# A minibinder interface on alkyl hydroperoxide reductase E

Target, alkyl hydroperoxide reductase E from Mycobacterium tuberculosis: MLNVGATAPDFTLRDQNQQLVTLRGYRGAKNVLLVFFPLAFTGICQGELDQLRDHLPEFENDDSAALAISVGPPPTHKIWATQSGFTFPLLSDFWPHGAVSQAYGVFNEQAGIANRGTFVVDRSGIIRFAEMKQPGEVRDQRLWTDALAALTA

Starting minibinder, 81 residues: SGGITNEELDEFVNSPEYEDALAQARADVREYLREEGLADRFTEDEIQAVVNNVVIAVAYWGPEAREYYIREYVNALRAMQ

Predicted starting complex, target first:
Amino acid sequence: MLNVGATAPDFTLRDQNQQLVTLRGYRGAKNVLLVFFPLAFTGICQGELDQLRDHLPEFENDDSAALAISVGPPPTHKIWATQSGFTFPLLSDFWPHGAVSQAYGVFNEQAGIANRGTFVVDRSGIIRFAEMKQPGEVRDQRLWTDALAALTA
Amino acid sequence: SGGITNEELDEFVNSPEYEDALAQARADVREYLREEGLADRFTEDEIQAVVNNVVIAVAYWGPEAREYYIREYVNALRAMQ
Repeated sequence: MLNVGATAPDFTLRDQNQQLVTLRGYRGAKNVLLVFFPLAFTGICQGELDQLRDHLPEFENDDSAALAISVGPPPTHKIWATQSGFTFPLLSDFWPHGAVSQAYGVFNEQAGIANRGTFVVDRSGIIRFAEMKQPGEVRDQRLWTDALAALTA
Repeated sequence: SGGITNEELDEFVNSPEYEDALAQARADVREYLREEGLADRFTEDEIQAVVNNVVIAVAYWGPEAREYYIREYVNALRAMQ
């Protein structure tokens, strides 16, 4: 996976509403939390994004944006977001399959989905936090809050 | 060519065709699991997650993608155990 201090690879992906989201669009404006996840509708992914939803102002505010990324196509993410009340962007790394996950070094080649990679990208486009968990492991979101808080201090 | 607009998706998920697609995909997934010796491997919630993903992948690419995406999503689910 990419290390702290690396330049975050740029991307343009469609969210669940078919809108294009470009990482570079946040330069100079917001720090960006990137949450890679394996597959929509699955238990651990649901639980993690439910927690993100329930604490969204900690991650989506004047200083930061939160973007979730997975291989599902936009309509899959739309149904899941509608059912779950997710208002943050669910970006589709569907085509080319897993290309953004590969660029971040979090694509699981054997499983064909992203591992649970998490990055915080500062306003200059530099990775300031990087963590990867396996698809069956749960992430500690306090680390995300701490990483974002360190950039506003 | 693949793809579905949000308007087409909204019409689909509010139609009886969506419920029929879910039922067919569930039957196809269970048959795949039986054939692969995995019939007791997954919970009902895990099977439902595969079914949900397969139905939309088929809506996006067409019915010829069904077998491919059943296999791929079952493989992904195994990595999450």

The site was largely nonpolar. The binder's helix 1 lay against a target helix bearing P75, K78 and I79. Helix 3 reached from the target loop at L39 to T42 across to P73 and F94, while helix 4 met target P38, L39, I113 and P135. All structures and effects on binding described here came from computation, and none was measured.

## Helices 3 and 4 against the target's loops

The first mutant was N53Q + L77I. Binder N53, in helix 3, rested on target L39 and hydrogen-bonded to the backbone of A40, while L77, in helix 4, only grazed target T42. Computed binding went down sharply, and the complex could not be modelled reliably. The longer glutamine may have misplaced the hydrogen-bonding amide, although the two swaps were not separated.

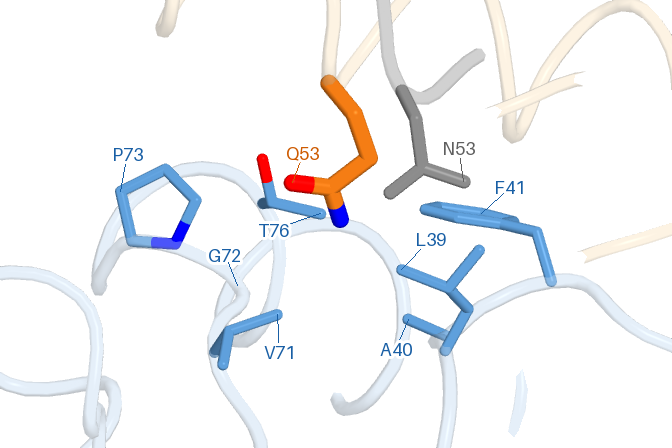
N53Q near target L39, A40 and F41, with the old side chain gray, the new one orange and target residues blue. Dashes in these pictures mark polar contacts in a single prediction; the text follows the consensus of the predictions, so the two can differ.

Y60V replaced a helix 3 tyrosine that lay against target P73, P75 and F94. Computed binding went up slightly, and this became the running best. Valine retained only P75, but binder W61 gained target P73, suggesting that the smaller residue made room for its bulky neighbour. Elsewhere, binder M80 traded target L39 for I113, and binder I4 lost its backbone hydrogen bond to target Q18.

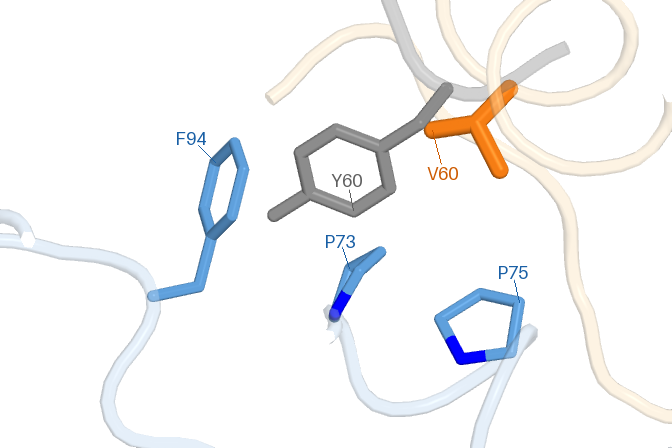
Y60V beside target P73, P75 and F94.

In helix 4, M80L changed a methionine touching target P38, T42, I113 and P135. The swap was predicted to be tolerated, with no real gain, so methionine stayed. Leucine kept all those contacts except P135, so another sizeable nonpolar side chain could apparently cover this patch.

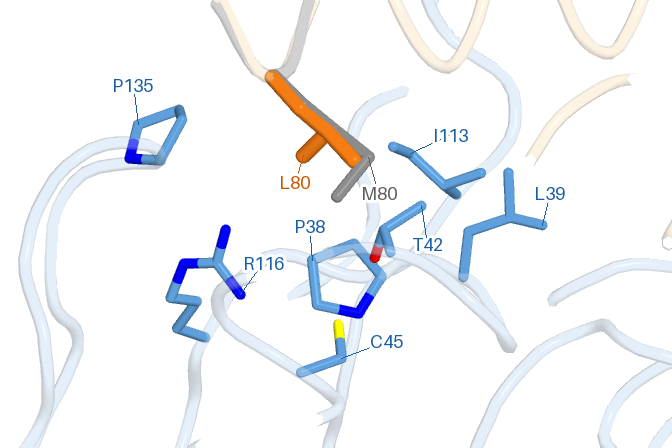
M80L among target P38, T42, I113 and P135.

## Helices 1 to 3 and the F41 loop

N6D + A49T paired a helix 1 position that brushed target Q16, N17 and Q18 with a helix 3 alanine seated against target F41 and T42. The pair was predicted to be severely damaging, and no dependable binding arrangement emerged. Branched threonine may have crowded a space suited to a methyl group, though the new charge at position 6 could also have contributed.

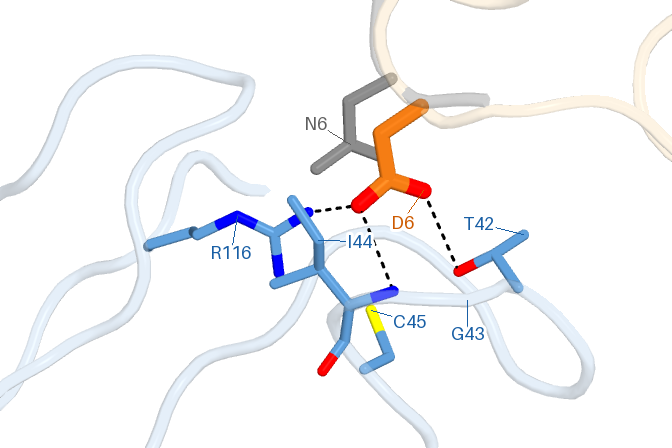
N6D with target T42, I44 and R116, the earlier binder overlaid on the mutant's pose.

N53Q + I56L revisited the asparagine at target L39 and A40 and also changed a helix 3 isoleucine touching target P75, T76 and I79. Computed binding dropped steeply, leaving the binder's placement uncertain. N53Q, shared with the first mutant, was the likelier cause.

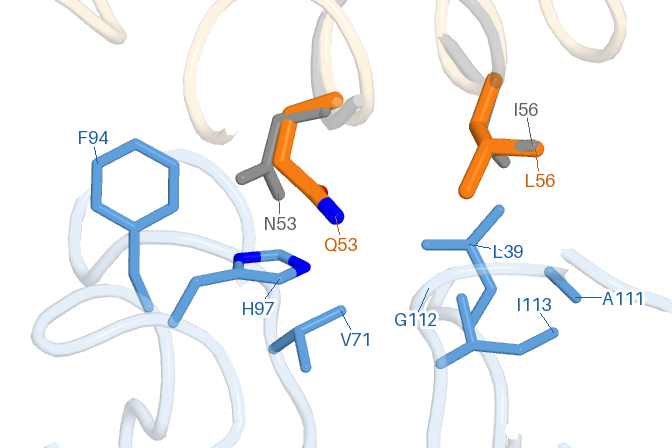
N53Q + I56L with target L39, F94 and I113, the earlier binder overlaid on the mutant's pose.

N53E + W61V altered the same asparagine along with the helix 3 tryptophan that covered target P73 and F94. This mutant was predicted to be highly damaging and gave no trustworthy complex. Glutamate lacks asparagine's amide donor and would bring a charge close to nonpolar L39, a plausible cost, but the loss of the large ring was not assessed separately.

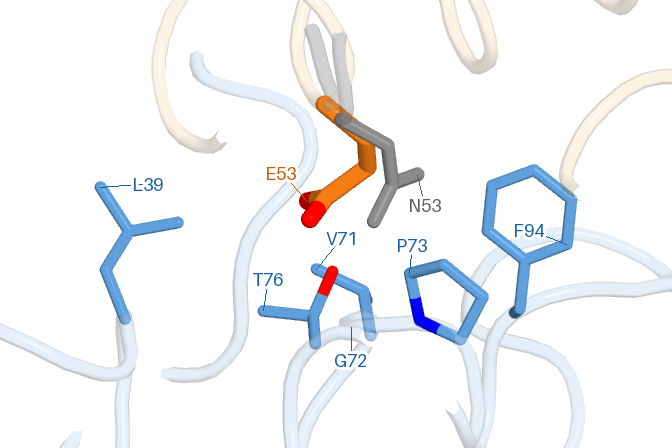
N53E with target L39, P73 and F94, the earlier binder overlaid on the mutant's pose.

## The rim and the P38 patch

Y18G removed a helix 2 tyrosine that made only glancing contact with target Q83. Computed binding went far down, with no reliable placement of the binder. So faint a contact did not explain the loss. Glycine favors helices poorly, and removing the ring may also have loosened the binder's own fold.

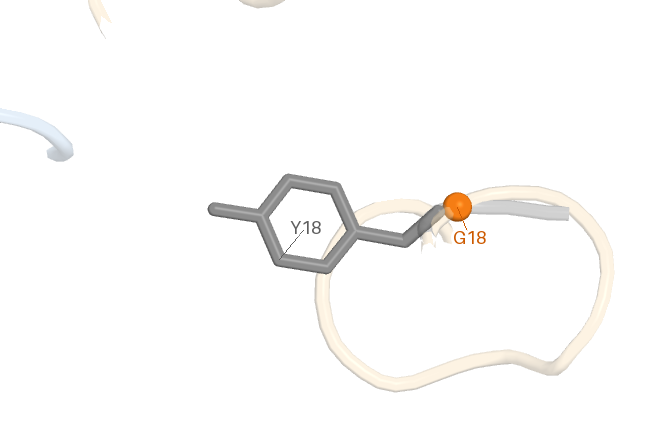
Y18G, the earlier binder overlaid on the mutant's pose, with no target residue near enough to draw.

Both swaps in Y69L + M80S lay in helix 4, where Y69 skimmed target F94 and M80 contacted target P38, T42, I113 and P135. Together they were predicted to be strongly damaging. L69 made no lasting contact, and S80 kept only P38 while adding a backbone hydrogen bond to target R116. Binder N53 gained target F41, and binder W61 lost target P73. Since leucine had served at position 80, small, polar serine probably left the patch poorly covered, although Y69L may have shared the blame.

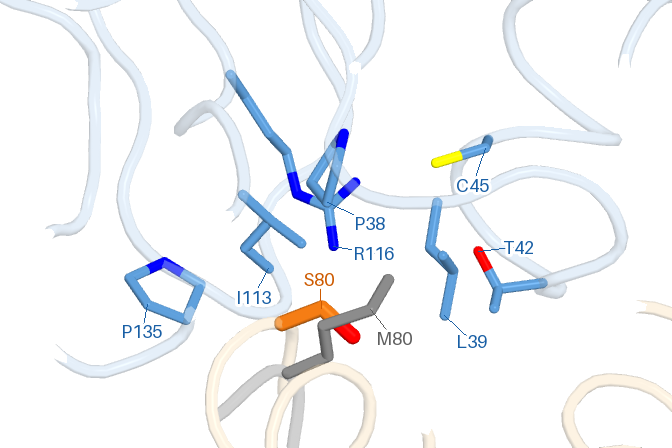
M80S among target P38, T42, R116 and P135.

N53V + Y69L combined the same swap at the edge of target F94 with another replacement of the asparagine bonded to target A40. Computed binding fell heavily, and the model was too uncertain to assign contacts. Valine's side chain cannot hydrogen-bond, which fitted a need for asparagine, but Y69L again clouded the attribution.

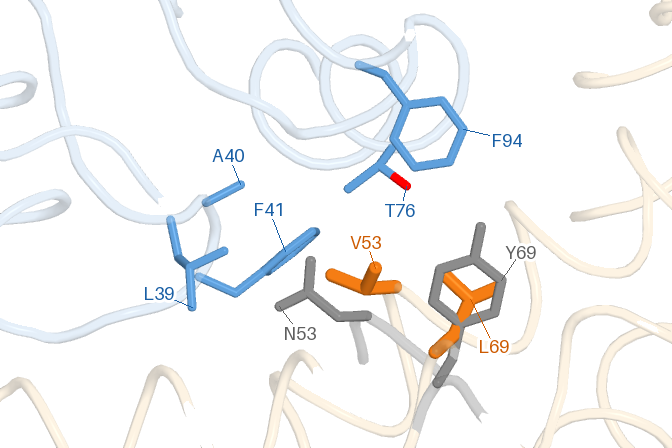
N53V + Y69L near target L39, A40 and F94.

## The face from F41 to F94

W61G stripped away the binder side chain lying on target P73 and F94. The swap was predicted to be very damaging, and no convincing complex was found. Glycine probably left that surface uncovered and may have destabilized helix 3.

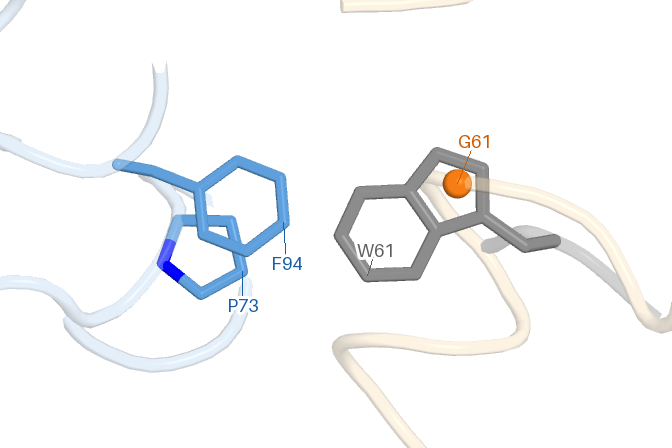
W61G beside target P73 and F94.

I56L + W61V changed the isoleucine on target P75, T76 and I79 together with the tryptophan on target P73 and F94. Computed binding went up, and both swaps joined Y60V in the running best. L56 exchanged P75 for target F41, and V61 still touched F94. Binder V60 gained target P73, binder I4 recovered its bond to target Q18, and binder N6 bonded to the backbone of target N17, while binder M80 lost target I113.

Leucine may have bridged the target's loop and helix better, while valine supplied a nonpolar contact that glycine could not. Each swap had earlier fared badly alongside a change at N53, which strengthened the suspicion that losing the asparagine had caused those declines.

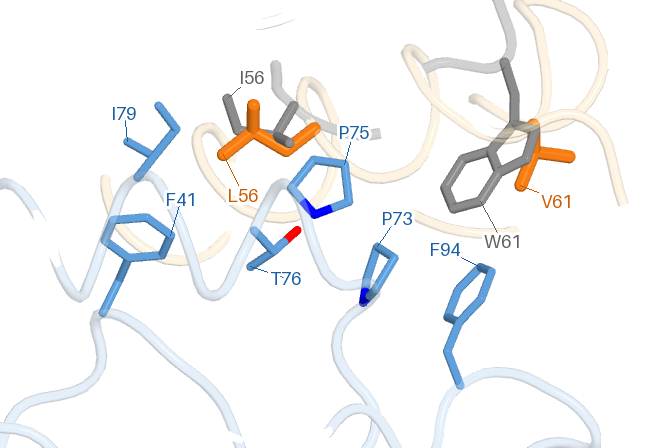
I56L + W61V against target F41, T76, I79 and F94.

V13L + V60I enlarged two valines, one in helix 1 against target I79 and one in helix 3 against target P73 and P75. A large fall in computed binding followed, and the binder had no well-defined position. Position 60 had previously held tyrosine, so size alone was an unlikely explanation there. Crowding at position 13 or isoleucine's branched shape may have been responsible.

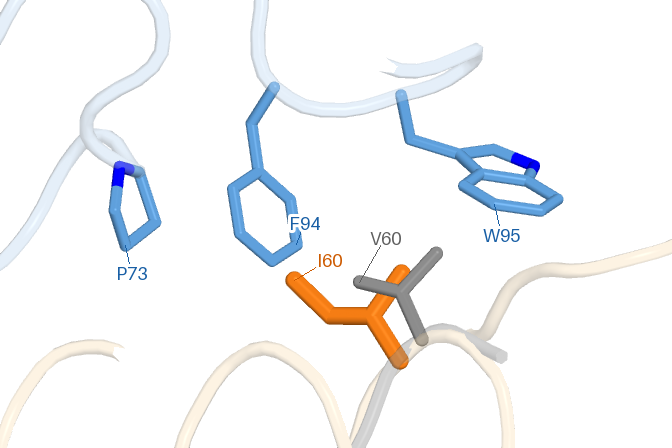
V60I with target P73, F94 and W95, the earlier binder overlaid on the mutant's pose.

A49I changed only the alanine facing target F41 and T42. It was predicted to be severely damaging, with no credible bound structure. Together with the mutant containing A49T, this suggested that helix 3 approached the loop too closely to admit a branched side chain.

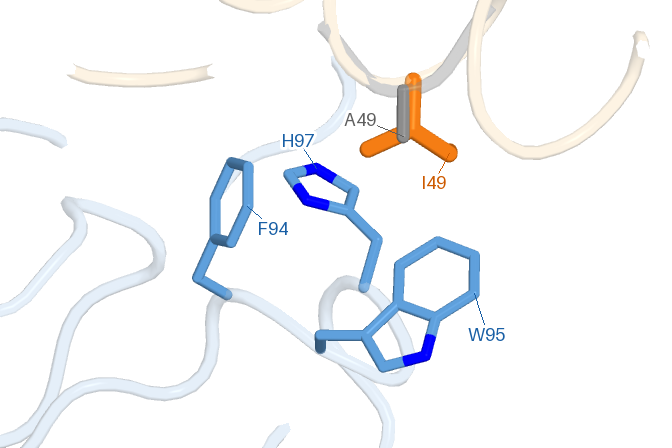
A49I with target F94, W95 and H97, the earlier binder overlaid on the mutant's pose.

## The prolines, the H97 edge and the periphery

V60Y + E72F restored tyrosine where valine touched target P73 and P75, and replaced a helix 4 glutamate that scarcely reached target A111. The pair was predicted to be advantageous and became the running best. Y60 spread over target P73, P74, P75 and F94, while F72 settled against target H97 and G112. Binder A79 gained target A111, and binder M80 regained target I113.

Aromatic rings pack well on prolines and histidine, so both swaps may have helped. Valine had been slightly preferred at position 60 earlier, however. Either tyrosine fitted better beside the smaller V61, or F72 supplied the gain.

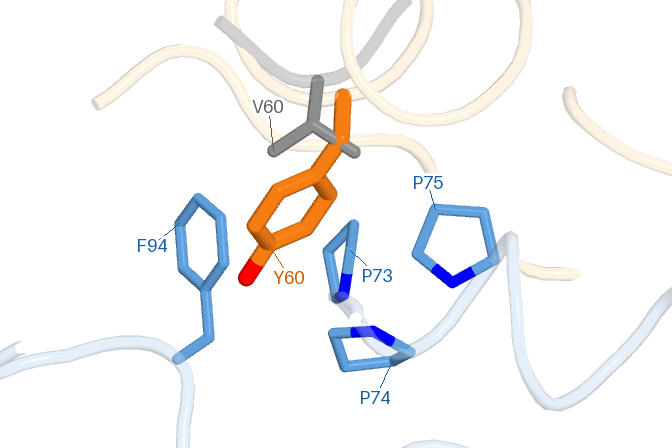
V60Y against target P73, P74, P75 and F94.

E44D shortened a helix 3 glutamate with no persistent target contact. Computed binding was essentially unchanged, and the swap was not kept. Aspartate also stayed clear of the target and preserved the charge, which probably explained the indifference. Binder N6 gained a hydrogen bond to target Q18, while binder A79 lost target A111.

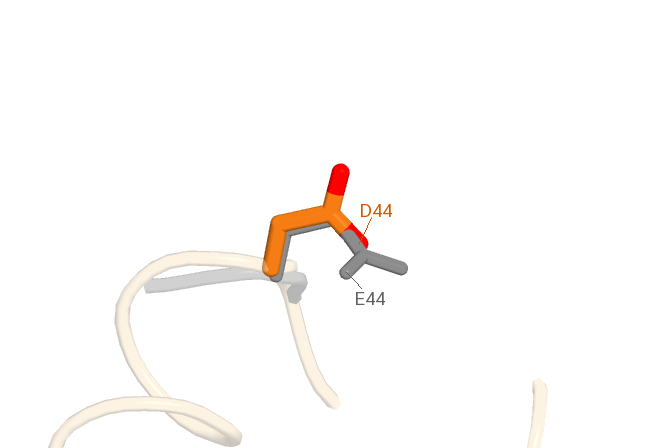
E44D, with no target residue near enough to draw.

In helix 4, F72L + A79V changed the phenylalanine on target H97 and G112 and the alanine on target A111. The mutant was predicted to be tolerated but did not displace the running best. L72 kept only H97, V79 touched target Q110 as well as A111, and binder M80 lost target L39 and I113. Gains and losses may have roughly cancelled.

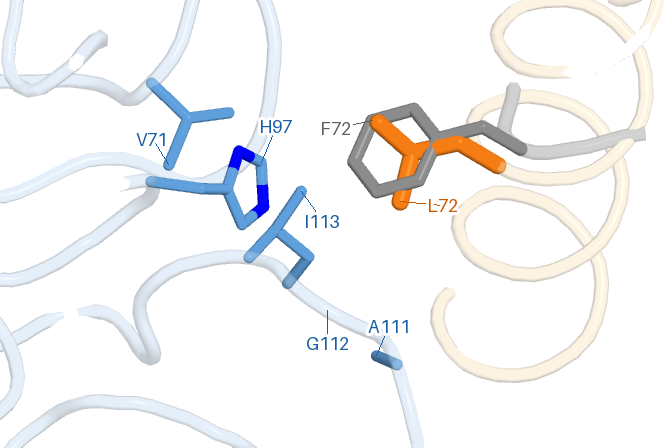
F72L near target H97, A111 and G112.

## The whole interface

The best design carried I56L + W61V + E72F, with position 60 back at its starting tyrosine. Its computed binding was far above that of the start, and its interface was modelled with confidence.

Final sequence: SGGITNEELDEFVNSPEYEDALAQARADVREYLREEGLADRFTEDEIQAVVNNVVLAVAYVGPEAREYYIRFYVNALRAMQ

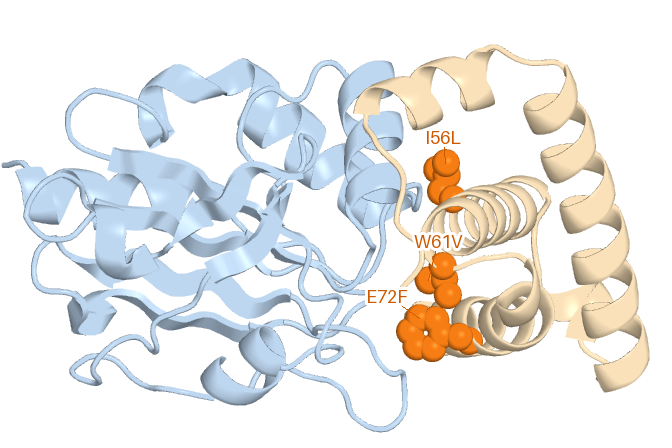
The final complex, with the target pale blue, the binder pale orange and side chains that differ from the start as orange spheres.

The predictions favored a mostly nonpolar binder face with a close fit at the target's L39 to T42 loop. That fit appeared to need a small alanine at binder position 49 and an asparagine at 53 bonding to the backbone of target A40, although N53 was never changed alone. Along the rest of helix 3, the preferred combination was leucine at 56 between target F41 and I79, tyrosine at 60 over the prolines, and valine at 61 on target F94.

On helix 4, the models favored nonpolar side chains at 72, facing target H97, and at 80, where methionine or leucine covered the P38 patch. On helix 1, L9 and V13 lay against target I79. The changes to avoid were branched residues at 49, replacements of N53, and glycine at 18 or 61, along with the pairs Y69L + M80S and V13L + V60I.